The target is a pentatricopeptide repeat-containing protein from Sesamum.

Target sequence: MRELGLMRDLLSYNHVLGLYASDGRYKDAVATFDEMLKSLIKPDDSTFKSLGIILLKCGVPKNAIEKLELIRKEDTERGLQAWTSTLSSVIDMDDDVTDDDV

Starting nanobody, numbered sequentially along the chain: QVQLQESGGGLVQAGGSLRLSCAVSGITVSEAVSYWYRQAPGKQRELVAIINYVDRTRYADSAKGRFTISRDNTKNTVYLQMDNLKPEDTAVYYCNAKEAADSYWGQGTQVTVSS

Predicted complex (target, then binder):
């Protein structure tokens, strides 16, 4: 086992992400998702279910979330970029205008 | 077909006000993040204001305290209220809407602020 973070897998990331989403810890959830991507762990449907719950609770319309999921299923890279941009638009909007907003 | 149509530009004296409108068809503005940009002669286009899905807004430093972005979902229209206008606000103003992975632009409206 380890306290060193040497063994991380998709199930572990999805579990933590789900807990943060249910606890209303949205910035922590996005940071977990970012770490997952930087660790080269490929997100799956369970990942995006948790992110979709976060977006709904942040006020993103269901139709917009459905469009994000359709795009992801058609083109994974384009979909991932759209999900990341949408999450940024609702969770980190306290900052001044940044390049990520375009 | 998605269309964004800006209006409300024109010539105004310094210290004056204008309200720009961006009428949107083909997408629902409440399902998009909406932006205003501007481009002055000889300068690069710069972001002015943002409004997201839940009416949270952000502004460039040059616009803070003077400009207000807003949205009317029943008219499917985005606005930019510009107050205390200065000659350096002279530019073509563009609205932009980003829906999921797609980005749509209007044609721009000229704002000219005379001293």
């Amino acid at each position: 086992m380890r306290e060193l973070g040497l063994m991380r897998d998709l199930l572990s990331y999805n579990h933590v992400l789900g807990l943060y989403a249910s606890d209303g810890r949205y910035k922590d959830a996005v940071a977990t998702f970012d770490e997952m991507l930087k660790s080269l762990i490929k997100p799956d449907d369970s990942t995006f279910k948790s992110l979709g719950i976060i977006l709904l609770k942040c006020g993103v319309p269901k139709n917009a979330i459905e469009k994000l999921e359709l795009i992801r299923k058609e083109d994974t890279e384009r979909g991932l970029q759209a999900w990341t941009s949408t999450l940024s638009s609702v969770i980190d909007m306290d900052d001044d205008v940044t390049d990520d907003d375009v | 077909q998605v269309q964004l149509q800006e209006s409300g530009g024109g010539l105004v004296q310094a210290g004056g006000s204008l309200r720009l409108s961006c009428a949107v068809s083909g997408i629902t503005v409440s399902e998009a993040v909406s932006y205003w940009y501007r481009q002055a002669p000889g300068k690069q286009r710069e972001l002015v204001a943002i409004i997201n899905y839940v009416d949270r807004t952000r502004y460039a430093d040059s616009a803070k305290g003077r400009f207000t972005i807003s949205r009317d979902n029943t008219k499917n229209t985005v606005y930019l209220q510009m107050d205390n206008l200065k000659p350096e606000d002279t530019a073509v103003y563009y609205c932009n809407a980003k829906e999921a992975a797609d980005s749509y632009w209007g044609q721009g409206t000229q704002v000219t602020v005379s001293s």

All structures here are computed, so read every effect on binding as a prediction, not a measurement.

With N52G and Y53N in CDR2, the binder is predicted to hold the target much less firmly. Originally, N52 hydrogen-bonds to the backbone of target S89 and rests against M93, while Y53 lies on target V60, P61, T86 and V90. The variant has no reliable pose. Removing an aromatic ring from a largely nonpolar patch is a plausible cost, but the two mutations cannot be separated here.

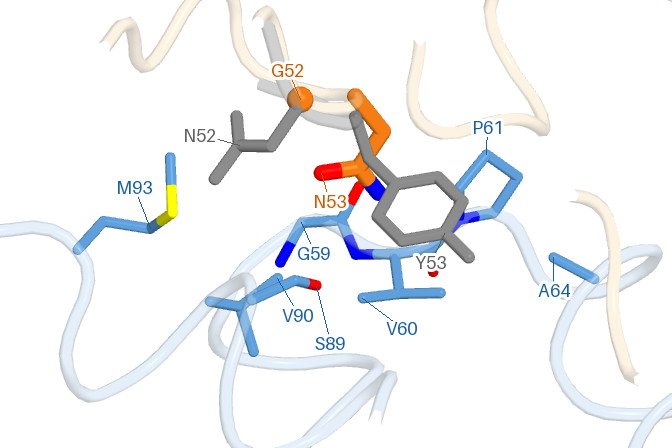
N52G and Y53N laid onto the earlier pose, with old side chains gray, new ones orange, and target residues, including V60, P61, S89 and M93, blue. Here and below, any dashes link polar atoms that lie close in one sampled model; the text goes by what most predictions agree on, which may be fewer bonds.

When E99A is introduced in CDR3, the modeled complex is weaker. Binder E99 packs against target K67 and forms a salt bridge with it. Alanine has neither the reach nor the charge to do this, which probably explains why the variant finds no convincing placement.

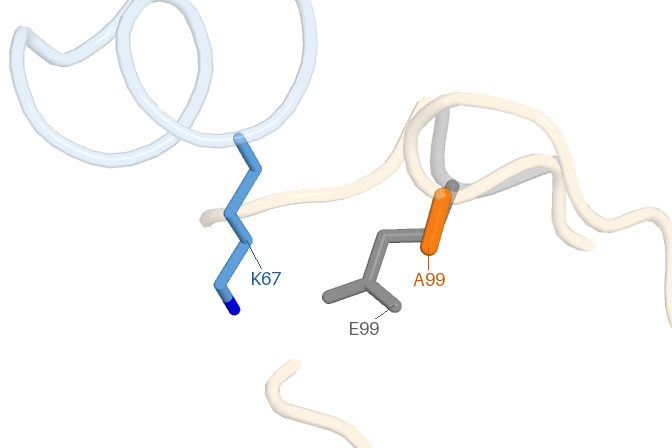
E99A beside target K67.

After R58H in CDR2, the predicted affinity is about the same. The arginine packs on target M93, hydrogen-bonds to the backbone of D95 and D96, and pairs with D101. Histidine keeps only the M93 contact, and binder Y35, Y37 and L47 also lose their packing on the target's tail. The contacts do not explain why this costs so little, and the mutation is not kept.

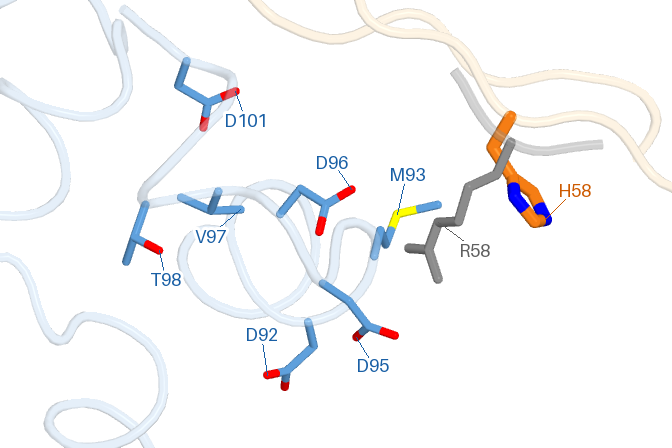
R58H with target D92, M93, D95, D96 and D101.

With S30N in CDR1, the binder is expected to hold the target about as firmly as before. Both small polar residues only graze target P61, suggesting a peripheral position. Binder R58 gains a hydrogen bond to the backbone of target D92 without evident benefit, and S30 stays.

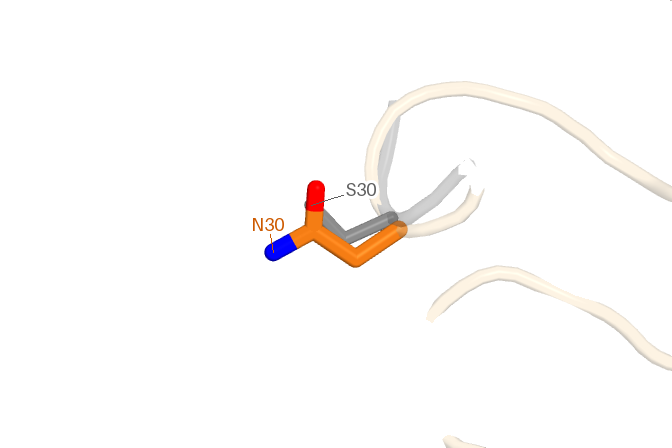
S30N, with no target residue close enough to be drawn.

When A100I is introduced in CDR3, the computed complex is weaker. The alanine lightly touches target K67, L68, I71 and A82, on two helices. Isoleucine might suit these mostly nonpolar neighbors, but it yields no dependable pose, perhaps because the space is too small for a branched side chain.

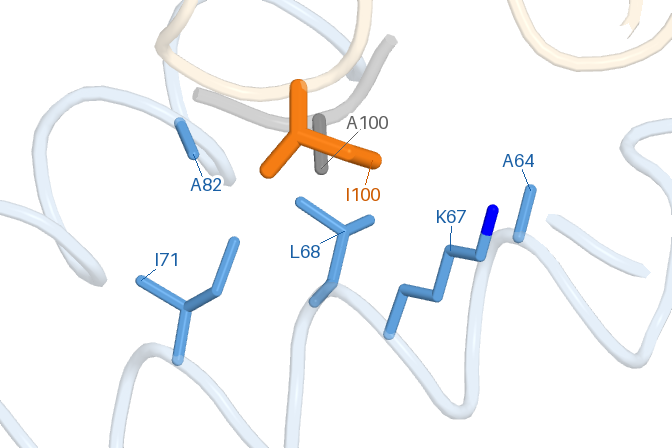
A100I among target K67, L68, I71 and A82.

After Y53F in CDR2 and A101P in CDR3, the predicted affinity is lower. Binder Y53 covers the patch around target P61, and binder A101 lies against target I71 and R78. One mutation removes a hydroxyl and the other stiffens the backbone. The variant cannot be placed with confidence, and either could be responsible.

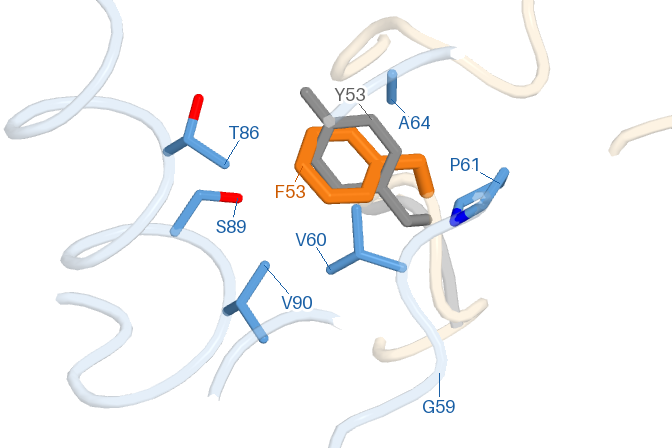
Y53F with target V60, P61, T86 and V90.

With K98F and A101I in CDR3, the binder is predicted to hold the target far less firmly. Binder K98 only brushes target S85 and V102, while binder A101 already sits against target I71 and R78. No reliable pose emerges. Added hydrophobic bulk may crowd the loop, though losing the lysine's charge could also matter.

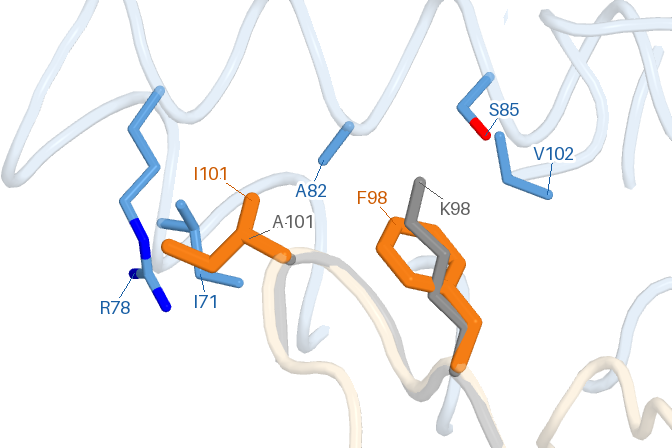
K98F and A101I laid onto the earlier pose, near target I71, R78, S85 and V102.

When V54L in CDR2 and E99G in CDR3 are introduced, the modeled complex is much weaker. Binder V54 fits against target G59, and leucine lengthens that side chain. Glycine removes the salt bridge to target K67, as alanine did earlier. The binder's placement becomes uncertain, and the lost charge is a likely contributor, although the leucine may add to the harm.

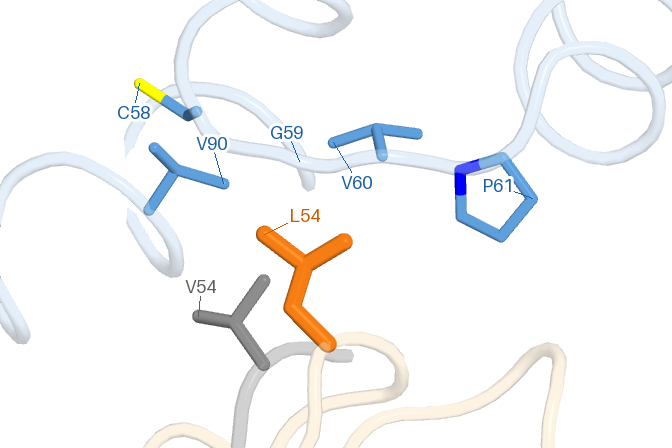
V54L beside target C58, G59, V60 and P61.

After Y35F in CDR1 and N52G in CDR2, the predicted affinity is higher. Y35 packs on target D101 and hydrogen-bonds to its backbone, whereas F35, lacking the hydroxyl, makes no lasting contact. G52 gives up the bond to target S89 and just grazes M93. Binder L47, I50 and R58 also lose contacts with the target's tail, while binder A101 gains packing on target A82. Closer seating of CDR3 may help, but the contacts hardly explain the gain. Both mutations are carried forward in the best design so far.

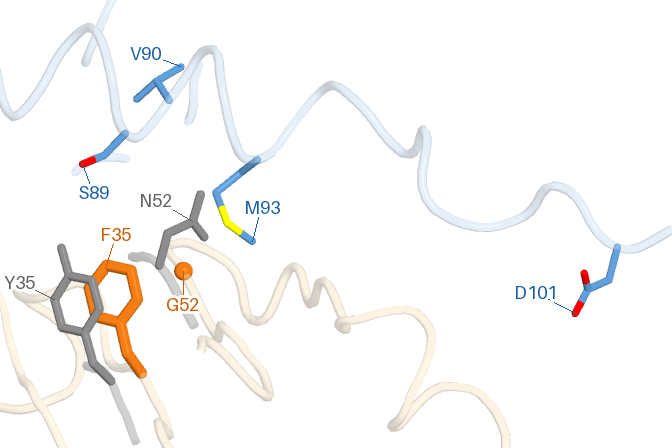
Y35F and N52G with target S89, V90, M93 and D101.

With I50W and Y53T in CDR2, the binder is expected to hold the target much less firmly than the best design so far. Binder I50 now packs on target M93, and binder Y53 on target V60, P61 and V90. The variant has no trustworthy pose. Tryptophan may be too large for the first site, or threonine too small to cover the second.

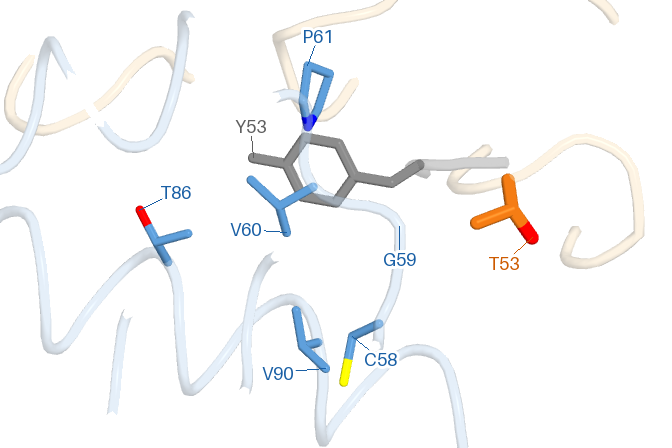
Y53T laid onto the earlier pose, near target V60, P61 and V90.

When T57D in CDR2 and A100S in CDR3 are introduced, the computed complex is far weaker. Binder T57 grazes target M93, and binder A100 lightly touches target L68, I71, A82, S85 and T86. No convincing pose results. The aspartate brings negative charge toward an acidic tail, and the serine puts a hydroxyl among largely nonpolar groups, so either could be unfavorable.

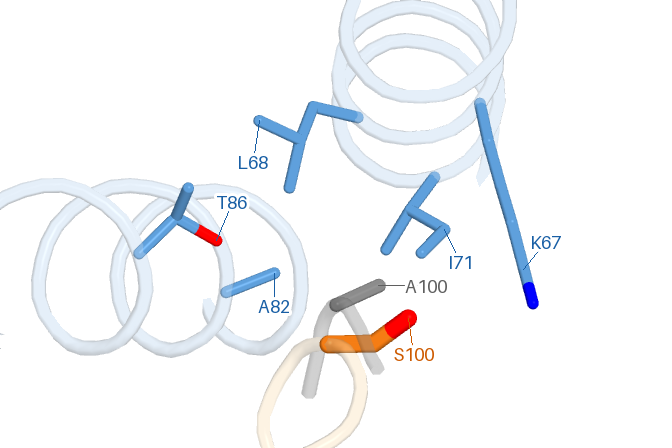
A100S among target L68, I71, A82 and T86.

After G52Y and Y59R in CDR2 and A101P in CDR3, the predicted affinity is higher. Where glycine hardly reached target M93, Y52 packs on M93 and D92 and hydrogen-bonds to D92. Binder Y59 had no steady partner, but R59 packs against target D100 and forms a salt bridge with it. Binder P101 keeps the alanine's contacts with target R78 and A82 and adds Q81.

The pose also shifts. Binder E31 and R58 gain salt bridges to target K67 and D92, respectively, and binder A100 settles on target A82. Binder I50 and E99 lose their packing on target M93 and K67. Filling space and complementing charge plausibly help, but this round cannot divide the credit. All three mutations are kept, including the proline that earlier belonged to a weaker variant.

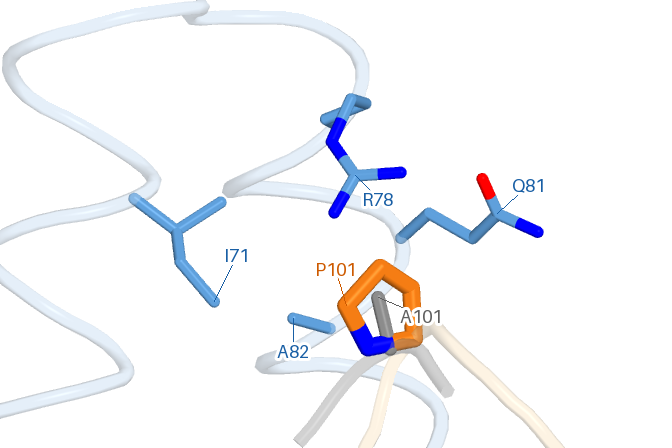
A101P with target I71, R78, Q81 and A82.

With R58F in CDR2 and K98R in CDR3, the binder is predicted to hold the target much less firmly. Phenylalanine cannot replace the salt bridge from binder R58 to target D92, and arginine enlarges a residue that only skims target S85. The pose is unreliable. Since histidine was tolerated at 58 in the starting design, charge loss may not be the whole explanation.

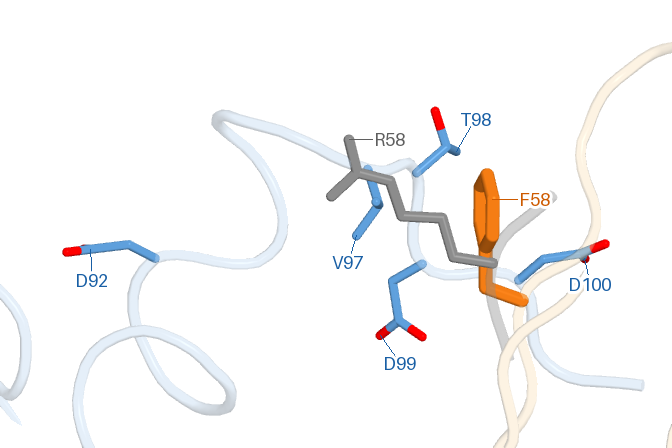
R58F near target D92, T98, D99 and D100.

When Y53F and V54I are introduced in CDR2, the modeled complex is much weaker. Binder Y53 rests on target V60 and P61, and binder V54 on target G59 and M93. Although both mutations are conservative, the variant has no dependable placement. This loop may need a precise fit, but neither change is tested alone.

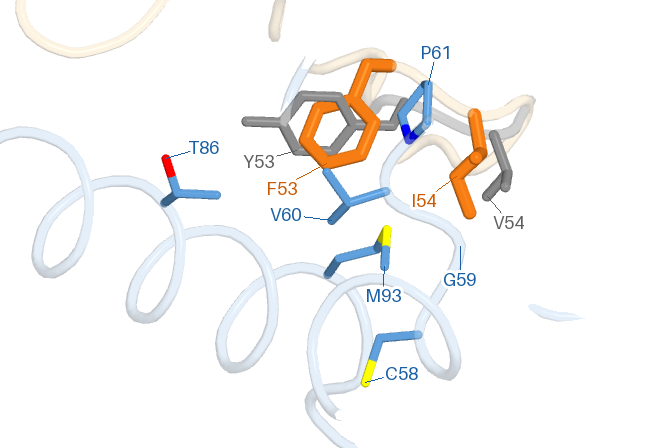
Y53F and V54I laid onto the earlier pose, near target G59, V60, P61 and M93.

After R58K in CDR2, the predicted affinity is higher. The arginine forms a salt bridge with target D92. Lysine instead hydrogen-bonds to the D92 backbone, packs along M93 and pairs with D95. Its slimmer, flexible side chain seems to fit where the target's helix meets the acidic tail, while keeping the positive charge. K58 joins the best design so far.

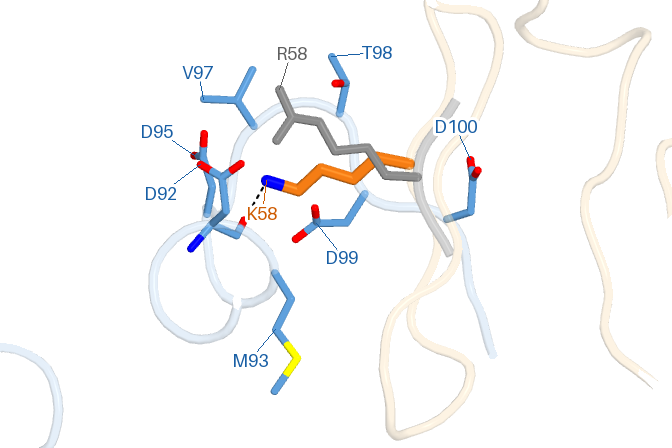
R58K with target D92, M93 and D95.

With V54I and T57A in CDR2, the binder is expected to hold the target far less firmly. Valine packs on target G59, but isoleucine only grazes G59 and M93. Binder T57 brushes target D100, and alanine makes only glancing contacts from D99 to V102. Binder P101 also loses its packing on target Q81. The larger residue at 54 may unseat the binder, though T57A could share the blame.

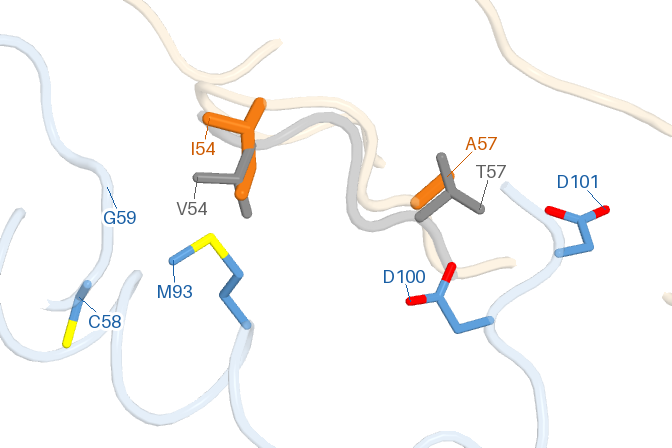
V54I and T57A with target G59, M93, D100 and D101.

When Y52N restores the original residue in CDR2, the computed complex is much weaker. Tyrosine packs on target D92 and M93, whereas asparagine merely skims S89, V90 and M93. Binder Y53 gains packing on target T86, but binder R56 loses a hydrogen bond to the target's M93 backbone, and binder P101 slips off target Q81. This single mutation shows that tyrosine matters in this design, probably because its ring supports the shifted pose. Glycine's earlier success suggests that the need for bulk depends on the surrounding residues.

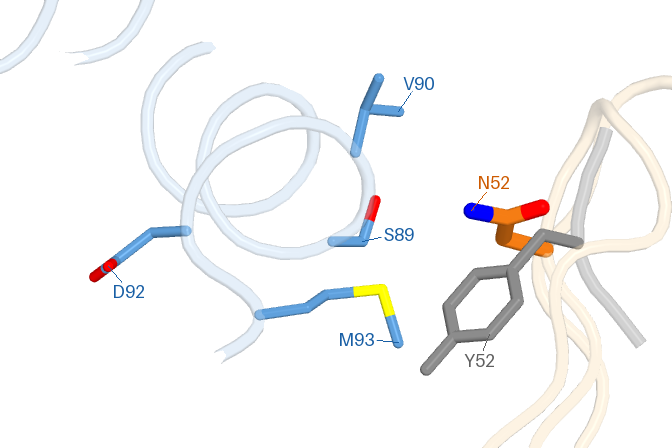
Y52N with target S89, V90, D92 and M93.

The best design overall is the one reached with R58K. It carries Y35F, N52Y, R58K, Y59R and A101P, has a confidently modeled interface, and is predicted to bind far more tightly than the starting nanobody.

Final sequence: QVQLQESGGGLVQAGGSLRLSCAVSGITVSEAVSFWYRQAPGKQRELVAIIYYVDRTKRADSAKGRFTISRDNTKNTVYLQMDNLKPEDTAVYYCNAKEAPDSYWGQGTQVTVSS

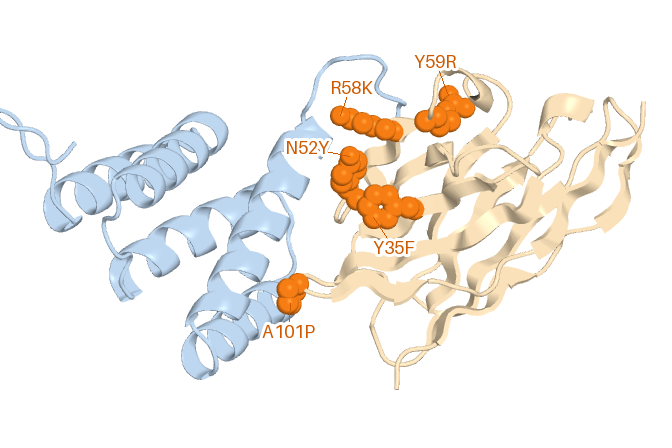
The final complex, with the target pale blue, the binder pale orange, and side chains that differ from the start as orange spheres.

The predictions favor a binder whose CDR2 covers two neighboring patches. Tyrosine at 52 lies on target D92 and M93, supported by binder R56, while tyrosine at 53 and valine at 54 fit against target G59 to P61, with binder E31 alongside. Toward the acidic tail, they favor positive side chains: lysine at 58 for target D95 and, on less direct evidence, arginine at 59 for target D100. In CDR3, they favor acidic residues at 99 and 102 facing target K67 and R78, a small alanine at 100 against target A82, and a compact residue such as proline at 101 against target R78, Q81 and A82.

The clearest changes to avoid, each predicted to weaken binding on its own, are removing the charge at binder position 99, placing a bulky residue at 100, and returning Y52 to asparagine in the final design. Replacing binder Y53 or K98, enlarging V54 and altering T57 also look risky, although these were tried only alongside other mutations.